Binder mutations against an AraC effector-binding domain

A tyrosine on one of the target's helices sits beneath the tail end of the binder, with strands and loops completing the site. The target is an AraC effector-binding domain-containing protein from the Terrabacteria group, possibly just one domain of it, and the binder is an 84-residue, four-helix minibinder. All structures and binding outcomes here come from computer prediction, with no assay behind them.

Target: MQKPEILLLDDIQLVGREYRTTLDNDQYFQDIPRFYNDFGANEHYLHIPNRAKPDLAYGVACHFADDESFSFLIGEEVSSVDPEPVEGLVPFVVPGGKYAMFKVGPLDEAQDVRRYIYGTWLPHSHYERREGPDFEVTDVCHNYFSSGVHVIIYIPLQ

Starting binder: MSEETKKIIREKKDKAIELAKKWVKENDIELYYELKKLRKEVLEIYLEDEEEFEEFMEELIELSKEGKINAAKLYVFIMMLAFF

Computed backbone of the complex, before any changes:
Amino acid sequence: MQKPEILLLDDIQLVGREYRTTLDNDQYFQDIPRFYNDFGANEHYLHIPNRAKPDLAYGVACHFADDESFSFLIGEEVSSVDPEPVEGLVPFVVPGGKYAMFKVGPLDEAQDVRRYIYGTWLPHSHYERREGPDFEVTDVCHNYFSSGVHVIIYIPLQ
Amino acid sequence: MSEETKKIIREKKDKAIELAKKWVKENDIELYYELKKLRKEVLEIYLEDEEEFEEFMEELIELSKEGKINAAKLYVFIMMLAFF
Repeated sequence: MQKPEILLLDDIQLVGREYRTTLDNDQYFQDIPRFYNDFGANEHYLHIPNRAKPDLAYGVACHFADDESFSFLIGEEVSSVDPEPVEGLVPFVVPGGKYAMFKVGPLDEAQDVRRYIYGTWLPHSHYERREGPDFEVTDVCHNYFSSGVHVIIYIPLQ
Repeated sequence: MSEETKKIIREKKDKAIELAKKWVKENDIELYYELKKLRKEVLEIYLEDEEEFEEFMEELIELSKEGKINAAKLYVFIMMLAFF
């Protein structure tokens, strides 16, 4: 039984790399791990200017289209967005507001936690999902020992 | 923790590093799934001996402070331990 924390967040200004995938045949389950591998192995995070919290990596599901495609943006919080673009990197604002925060333990799968959130928790809660991006946060330096948490999932609520 | 268990952990960690290097280079999703399985095996052992696990993580954190090679190694470790 996982109980989320309910938070009121400010806008989060991100800069990151936008990857494209699809809900069709659950292809995103294979694609998203490959996106993280690309982001890390090719050190795309090093090109982000003005990194405010370099220990935190964000993954944001956004820009959903009618053909079942969507973007998964991998990036970091920045203190400001430079006026000159960096190739392959785009700004994105996670809108402020109410969120449910779910901690994914080291033996759990984020995928299973998301199934629980949408299949069980949300329908039995007093909350409604607000329009906006789902996102996840990983502490790339301290995640493993932070109370057994390796991914934090945020779901927008009205 | 017994010496036999410590040997098993070292063997699994060596295997994980090998698989992680291949995963980074080849981007083959089957290697990612092998890493996730190995991660769970290691964590199940460590849940029985928190002190040994803390020593392992302190080593990785120290290596991550030493620069670029440590950051890449830490990122692969996090992919092994934290994601999907």

Every mutation is in the binder, and each design is compared with the working design, the best up to that point.

The first design is W23F, in helix 1, where the tryptophan lies against target P33, R34 and N37 and hydrogen bonds to N37 through the backbone. It underperforms in silico. No reliable pose emerges, so the cause is uncertain, though the starting binder may depend on the larger ring.

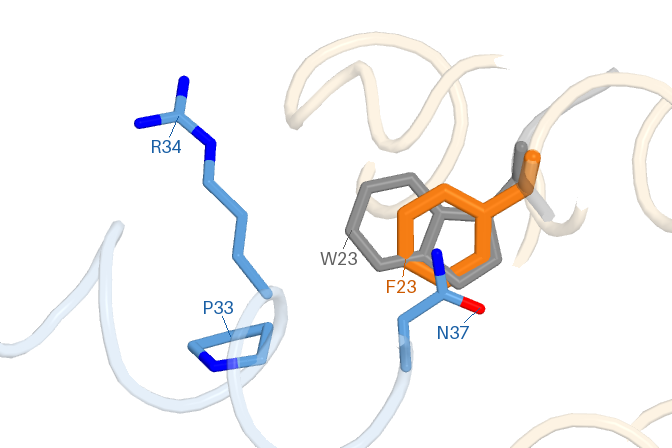
W23F near target P33, R34 and N37, with the old side chain gray, the new one orange and target residues blue. In every panel, a dashed line is a polar contact in that particular model; the description keeps to bonds found in a majority of the models.

A20S replaces a helix 1 alanine that has no consistent target contact. Predicted affinity rises, and this becomes the working design. The serine hydrogen bonds to target N37, probably giving that amide a well-placed partner. The pose also moves: binder K21 reaches target A41 and binder V24 meets target N37 and D38, while binder W23 and N27 lose their hydrogen bonds to N37.

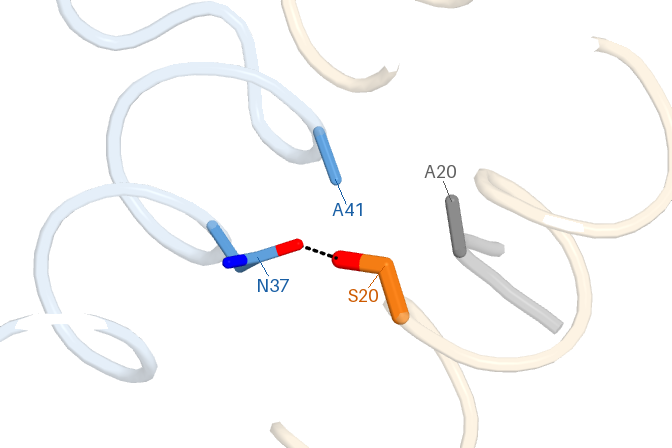
A20S with target N37 and A41, the old binder overlaid on the new pose.

Y32F removes the hydroxyl from a helix 2 ring resting on target Q30. Predicted affinity holds about steady, so the tyrosine stays. Phenylalanine keeps Q30 and adds target F29, suggesting that the hydroxyl contributes little.

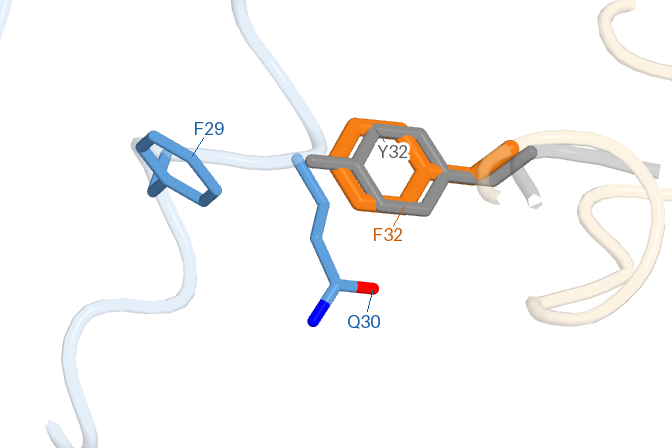
Y32F with target F29 and Q30.

V24Q changes the helix 1 valine that sits against target N37 and D38. The design underperforms badly in silico. Glutamine only grazes target R34 and N37, and binder S20, K21 and W23 all lose packing. A long polar side chain probably keeps the two helices from nestling together.

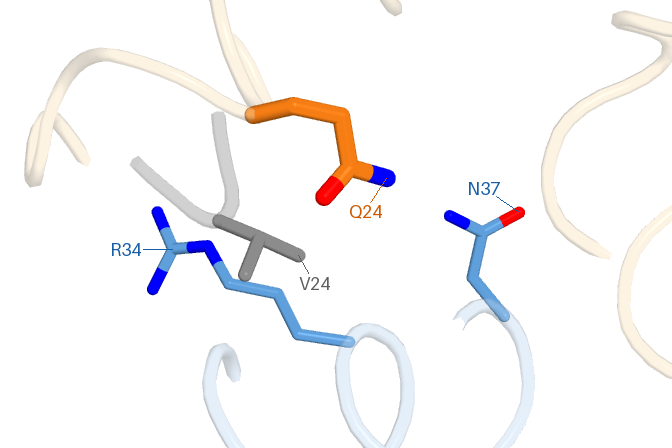
V24Q with target R34 and N37, the old binder overlaid on the new pose.

F83H alters the end of helix 4, where phenylalanine contacts target Y36, E136, T138 and V151. Predicted affinity rises sharply, and the mutation joins A20S in the working design. Histidine keeps Y36 and V151 and hydrogen bonds to T138. This partly polar pocket seems to suit a ring that can both pack and pair with a hydroxyl.

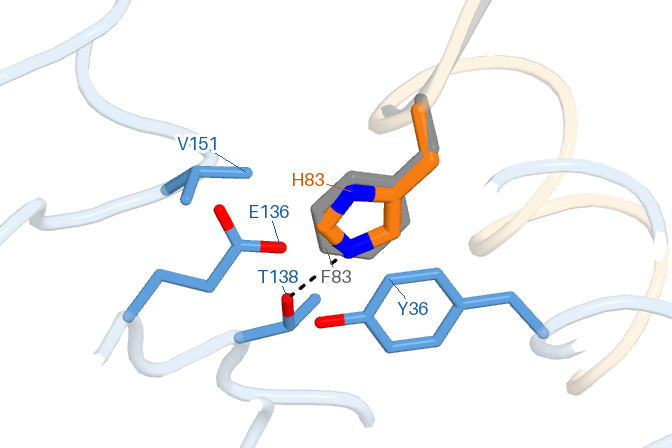
F83H with target Y36, E136, T138 and V151.

In helix 3, E54Q neutralizes a glutamate that touches target F145 and S146 and makes a backbone hydrogen bond with target N143. It is expected to leave affinity much as it is, and is not kept. Glutamine retains the packing and bonds to the F145 backbone instead, while binder L43 loses F145. The charge appears dispensable.

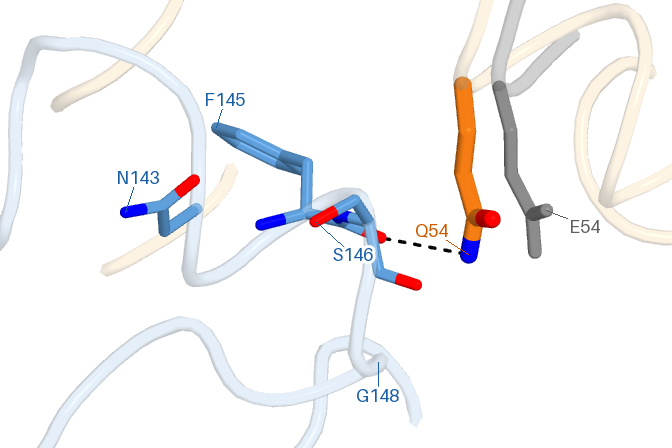
E54Q with target N143, F145, S146 and G148.

I78V shortens a helix 4 isoleucine in contact with target V140 and Y144. The two designs perform about equally in silico, and isoleucine remains. Valine reaches only V140, so the Y144 contact probably adds little.

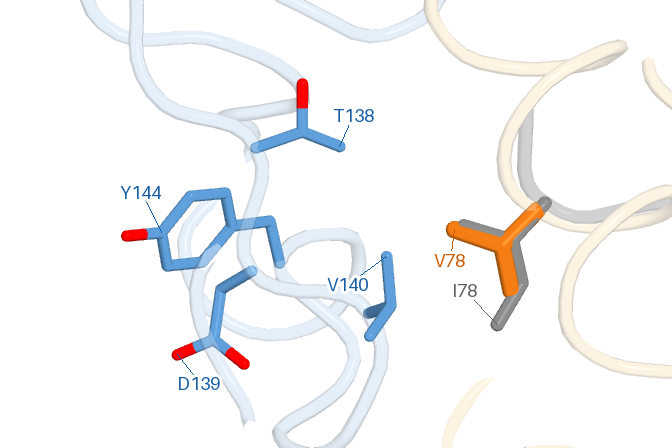
I78V with target T138, D139, V140 and Y144.

R39W replaces the helix 2 arginine that hydrogen bonds to the backbone of target P106. Predicted affinity falls steeply. Tryptophan finds no lasting contact. A rigid ring likely cannot reach the loop carbonyl as a long, flexible donor can.

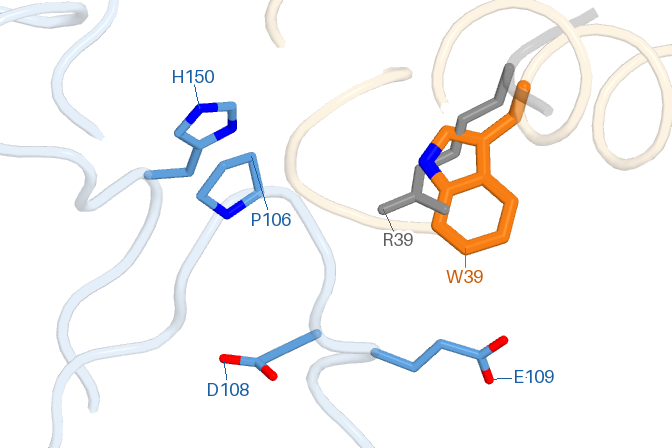
R39W with target P106, D108, E109 and H150.

M79K puts a charge in helix 4, where methionine lies on target Y36 and T138. This is expected to reduce affinity. Lysine keeps both, adds target V140 and hydrogen bonds to T138, but binder Y46 loses target L107 and binder Y75 loses target F39. The new bond may not repay the cost of partly burying a charge.

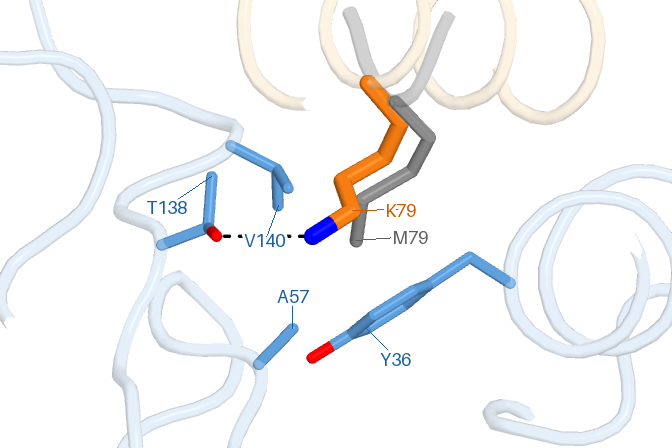
M79K with target Y36, A57, T138 and V140.

V76Q+H83S changes two helix 4 residues: the valine over target G40 and A41, and the histidine among target Y36, T138 and V151. The pair heavily underperforms the working design in silico. Glutamine has no stable contact, serine only brushes the pocket, and the pose shifts, taking binder Y46 off target P106 and L107. Lost packing at either position could be responsible.

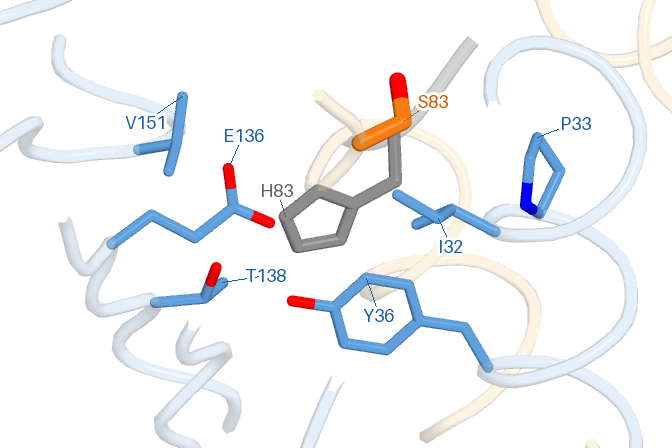
H83S, from V76Q+H83S, with target I32, P33, Y36, E136, T138 and V151.

S20N enlarges the helix 1 serine that hydrogen bonds to target N37. A large drop in predicted affinity follows. Asparagine still bonds to N37, and binder K36 even gains a salt bridge to target E109, although binder W23 trades target N37 for Q30. The contacts do not explain so large a loss; the space may simply be tight.

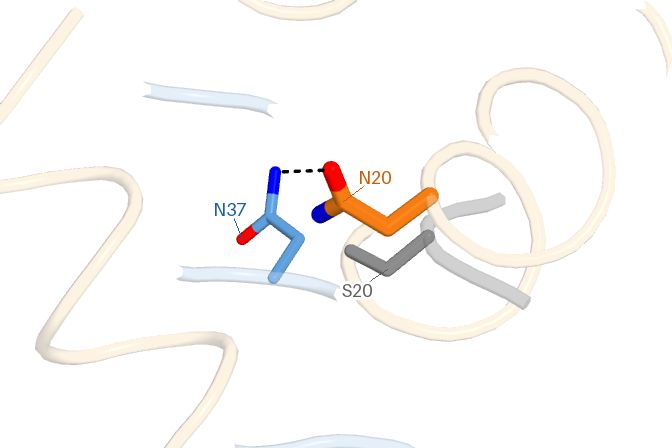
S20N with target N37.

R39E+L43F alters helix 2 at the arginine bonded to the target's P106 backbone and the leucine touching target F145. It is expected to reduce affinity greatly. Phenylalanine keeps F145 and adds P106, while glutamate makes no regular contact. Glutamate cannot donate to a carbonyl and may be repelled by target D108 and E109, but the two mutations' effects cannot be separated.

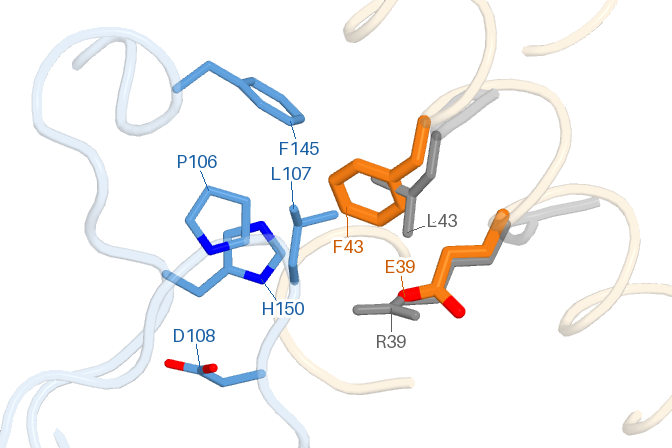
R39E+L43F with target P106, L107, D108, F145 and H150.

M57T+K65A shortens two helix 3 residues, a methionine that skims target N143 and F145 and a lysine lying against target C141. Predicted affinity falls a long way. Neither replacement holds a contact. Helix 3 probably needs reach to meet this stretch of the target, though either mutation could dominate.

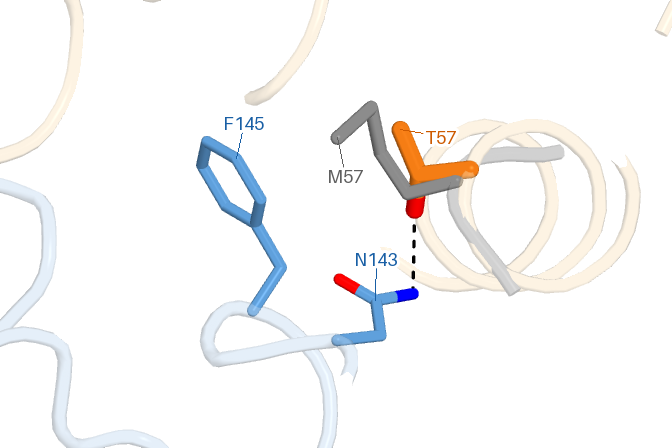
M57T, from M57T+K65A, with target N143 and F145.

M57Y+H83F enlarges that same lightly engaged methionine and swaps out the histidine bonded to target T138. In silico, it underperforms by a wide margin. Tyrosine settles on target F145, and phenylalanine resumes its earlier contacts without the hydrogen bond. Since F83H alone brings a large predicted gain, reversing it likely explains much of the loss, leaving the effect of M57Y unclear.

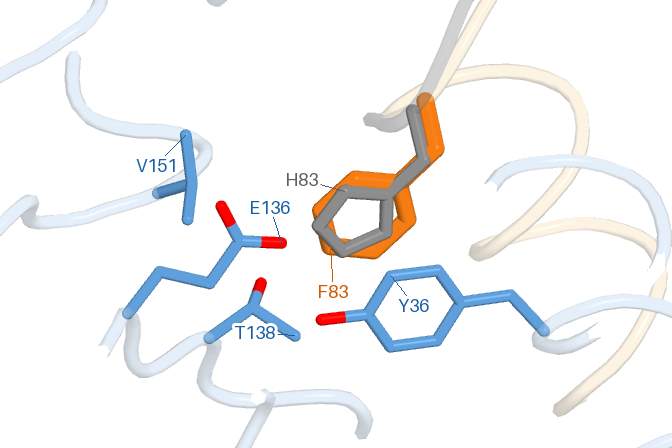
H83F, from M57Y+H83F, with target Y36, E136, T138 and V151.

R39A trims away the helix 2 arginine that bonds to the backbone of target P106. Predicted affinity falls. Alanine makes no sustained contact, and binder L43 and Y46 lose target F145 and L107, respectively. Since alanine adds neither bulk nor charge, the arginine itself appears to help hold this helix in place.

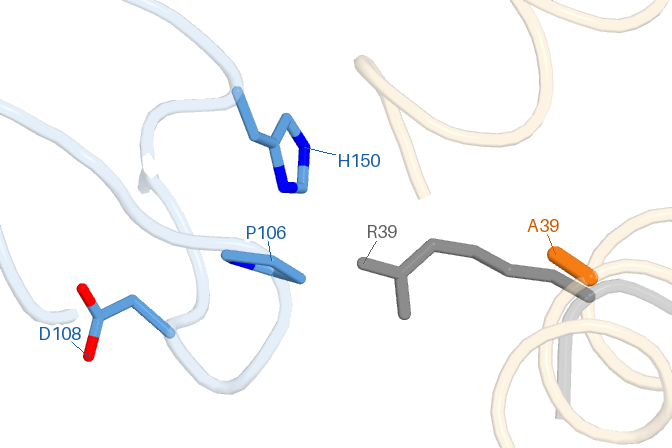
R39A with target P106, D108 and H150.

W23F+A71F changes the helix 1 tryptophan on target P33, R34 and N37, along with a helix 4 alanine that scarcely reaches target Y45. It outperforms the working design in silico and replaces it. Binder F23 lies on target Q30 and R34, binder F71 meets target Y45 and C141, and binder R39 gains a bond to the target's D108 backbone. F71 plausibly fills unused space, but the earlier loss with W23F precedes A20S and F83H, so neither mutation can take sole credit.

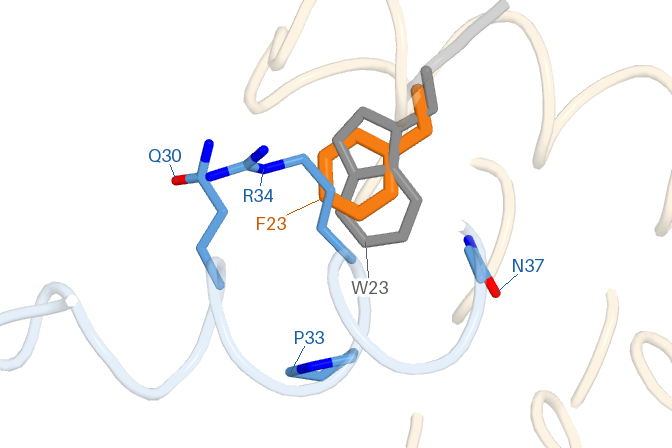
W23F, from W23F+A71F, with target Q30, P33, R34 and N37.

F23Y adds a hydroxyl to the helix 1 ring now resting on target Q30 and R34. Predicted affinity is essentially unchanged, so phenylalanine stays. Tyrosine keeps R34 and hydrogen bonds to the Q30 backbone, perhaps only replacing a bond to water.

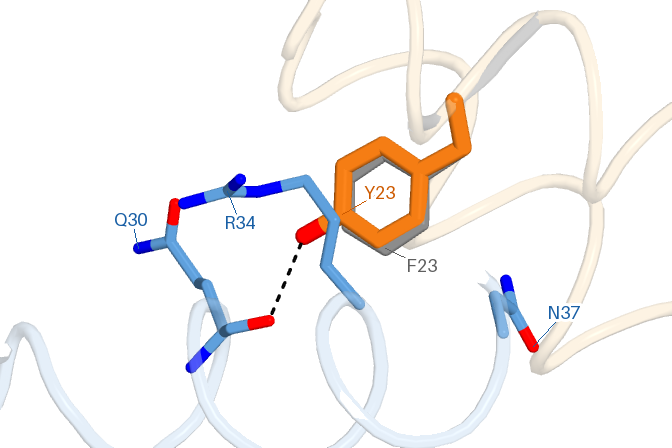
F23Y with target Q30, R34 and N37.

The best design overall is A20S+W23F+A71F+F83H. It far outperforms the starting binder in silico, and its interface is predicted with confidence.

Final binder: MSEETKKIIREKKDKAIELSKKFVKENDIELYYELKKLRKEVLEIYLEDEEEFEEFMEELIELSKEGKINFAKLYVFIMMLAHF

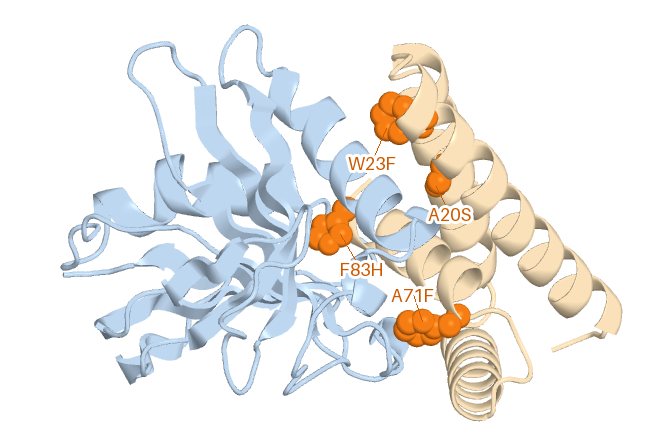
The final complex, with the target pale blue, the binder pale orange and side chains that differ from the start as orange spheres.

Against this target, the predictions favor histidine at binder position 83, packing on target Y36 and V151 and bonding to T138, with uncharged methionine nearby at binder 79. Along the target helix bearing N37, they favor a small hydroxyl at binder 20 and a compact hydrophobic residue at 24. The target's P106 loop is best met by arginine at binder 39. Phenylalanines at binder 23 and 71 are favored as a pair, the latter against target Y45 and C141. Binder positions 32, 54 and 78 tolerate the conservative changes tried, as does 23 with tyrosine.

The predictions disfavor longer amides at binder 20 and 24, lysine at 79, loss of arginine at 39 or histidine at 83, and shortening 57 and 65 together. An added hydrogen bond is most promising when the side chain also fits its space and preserves the packing around it.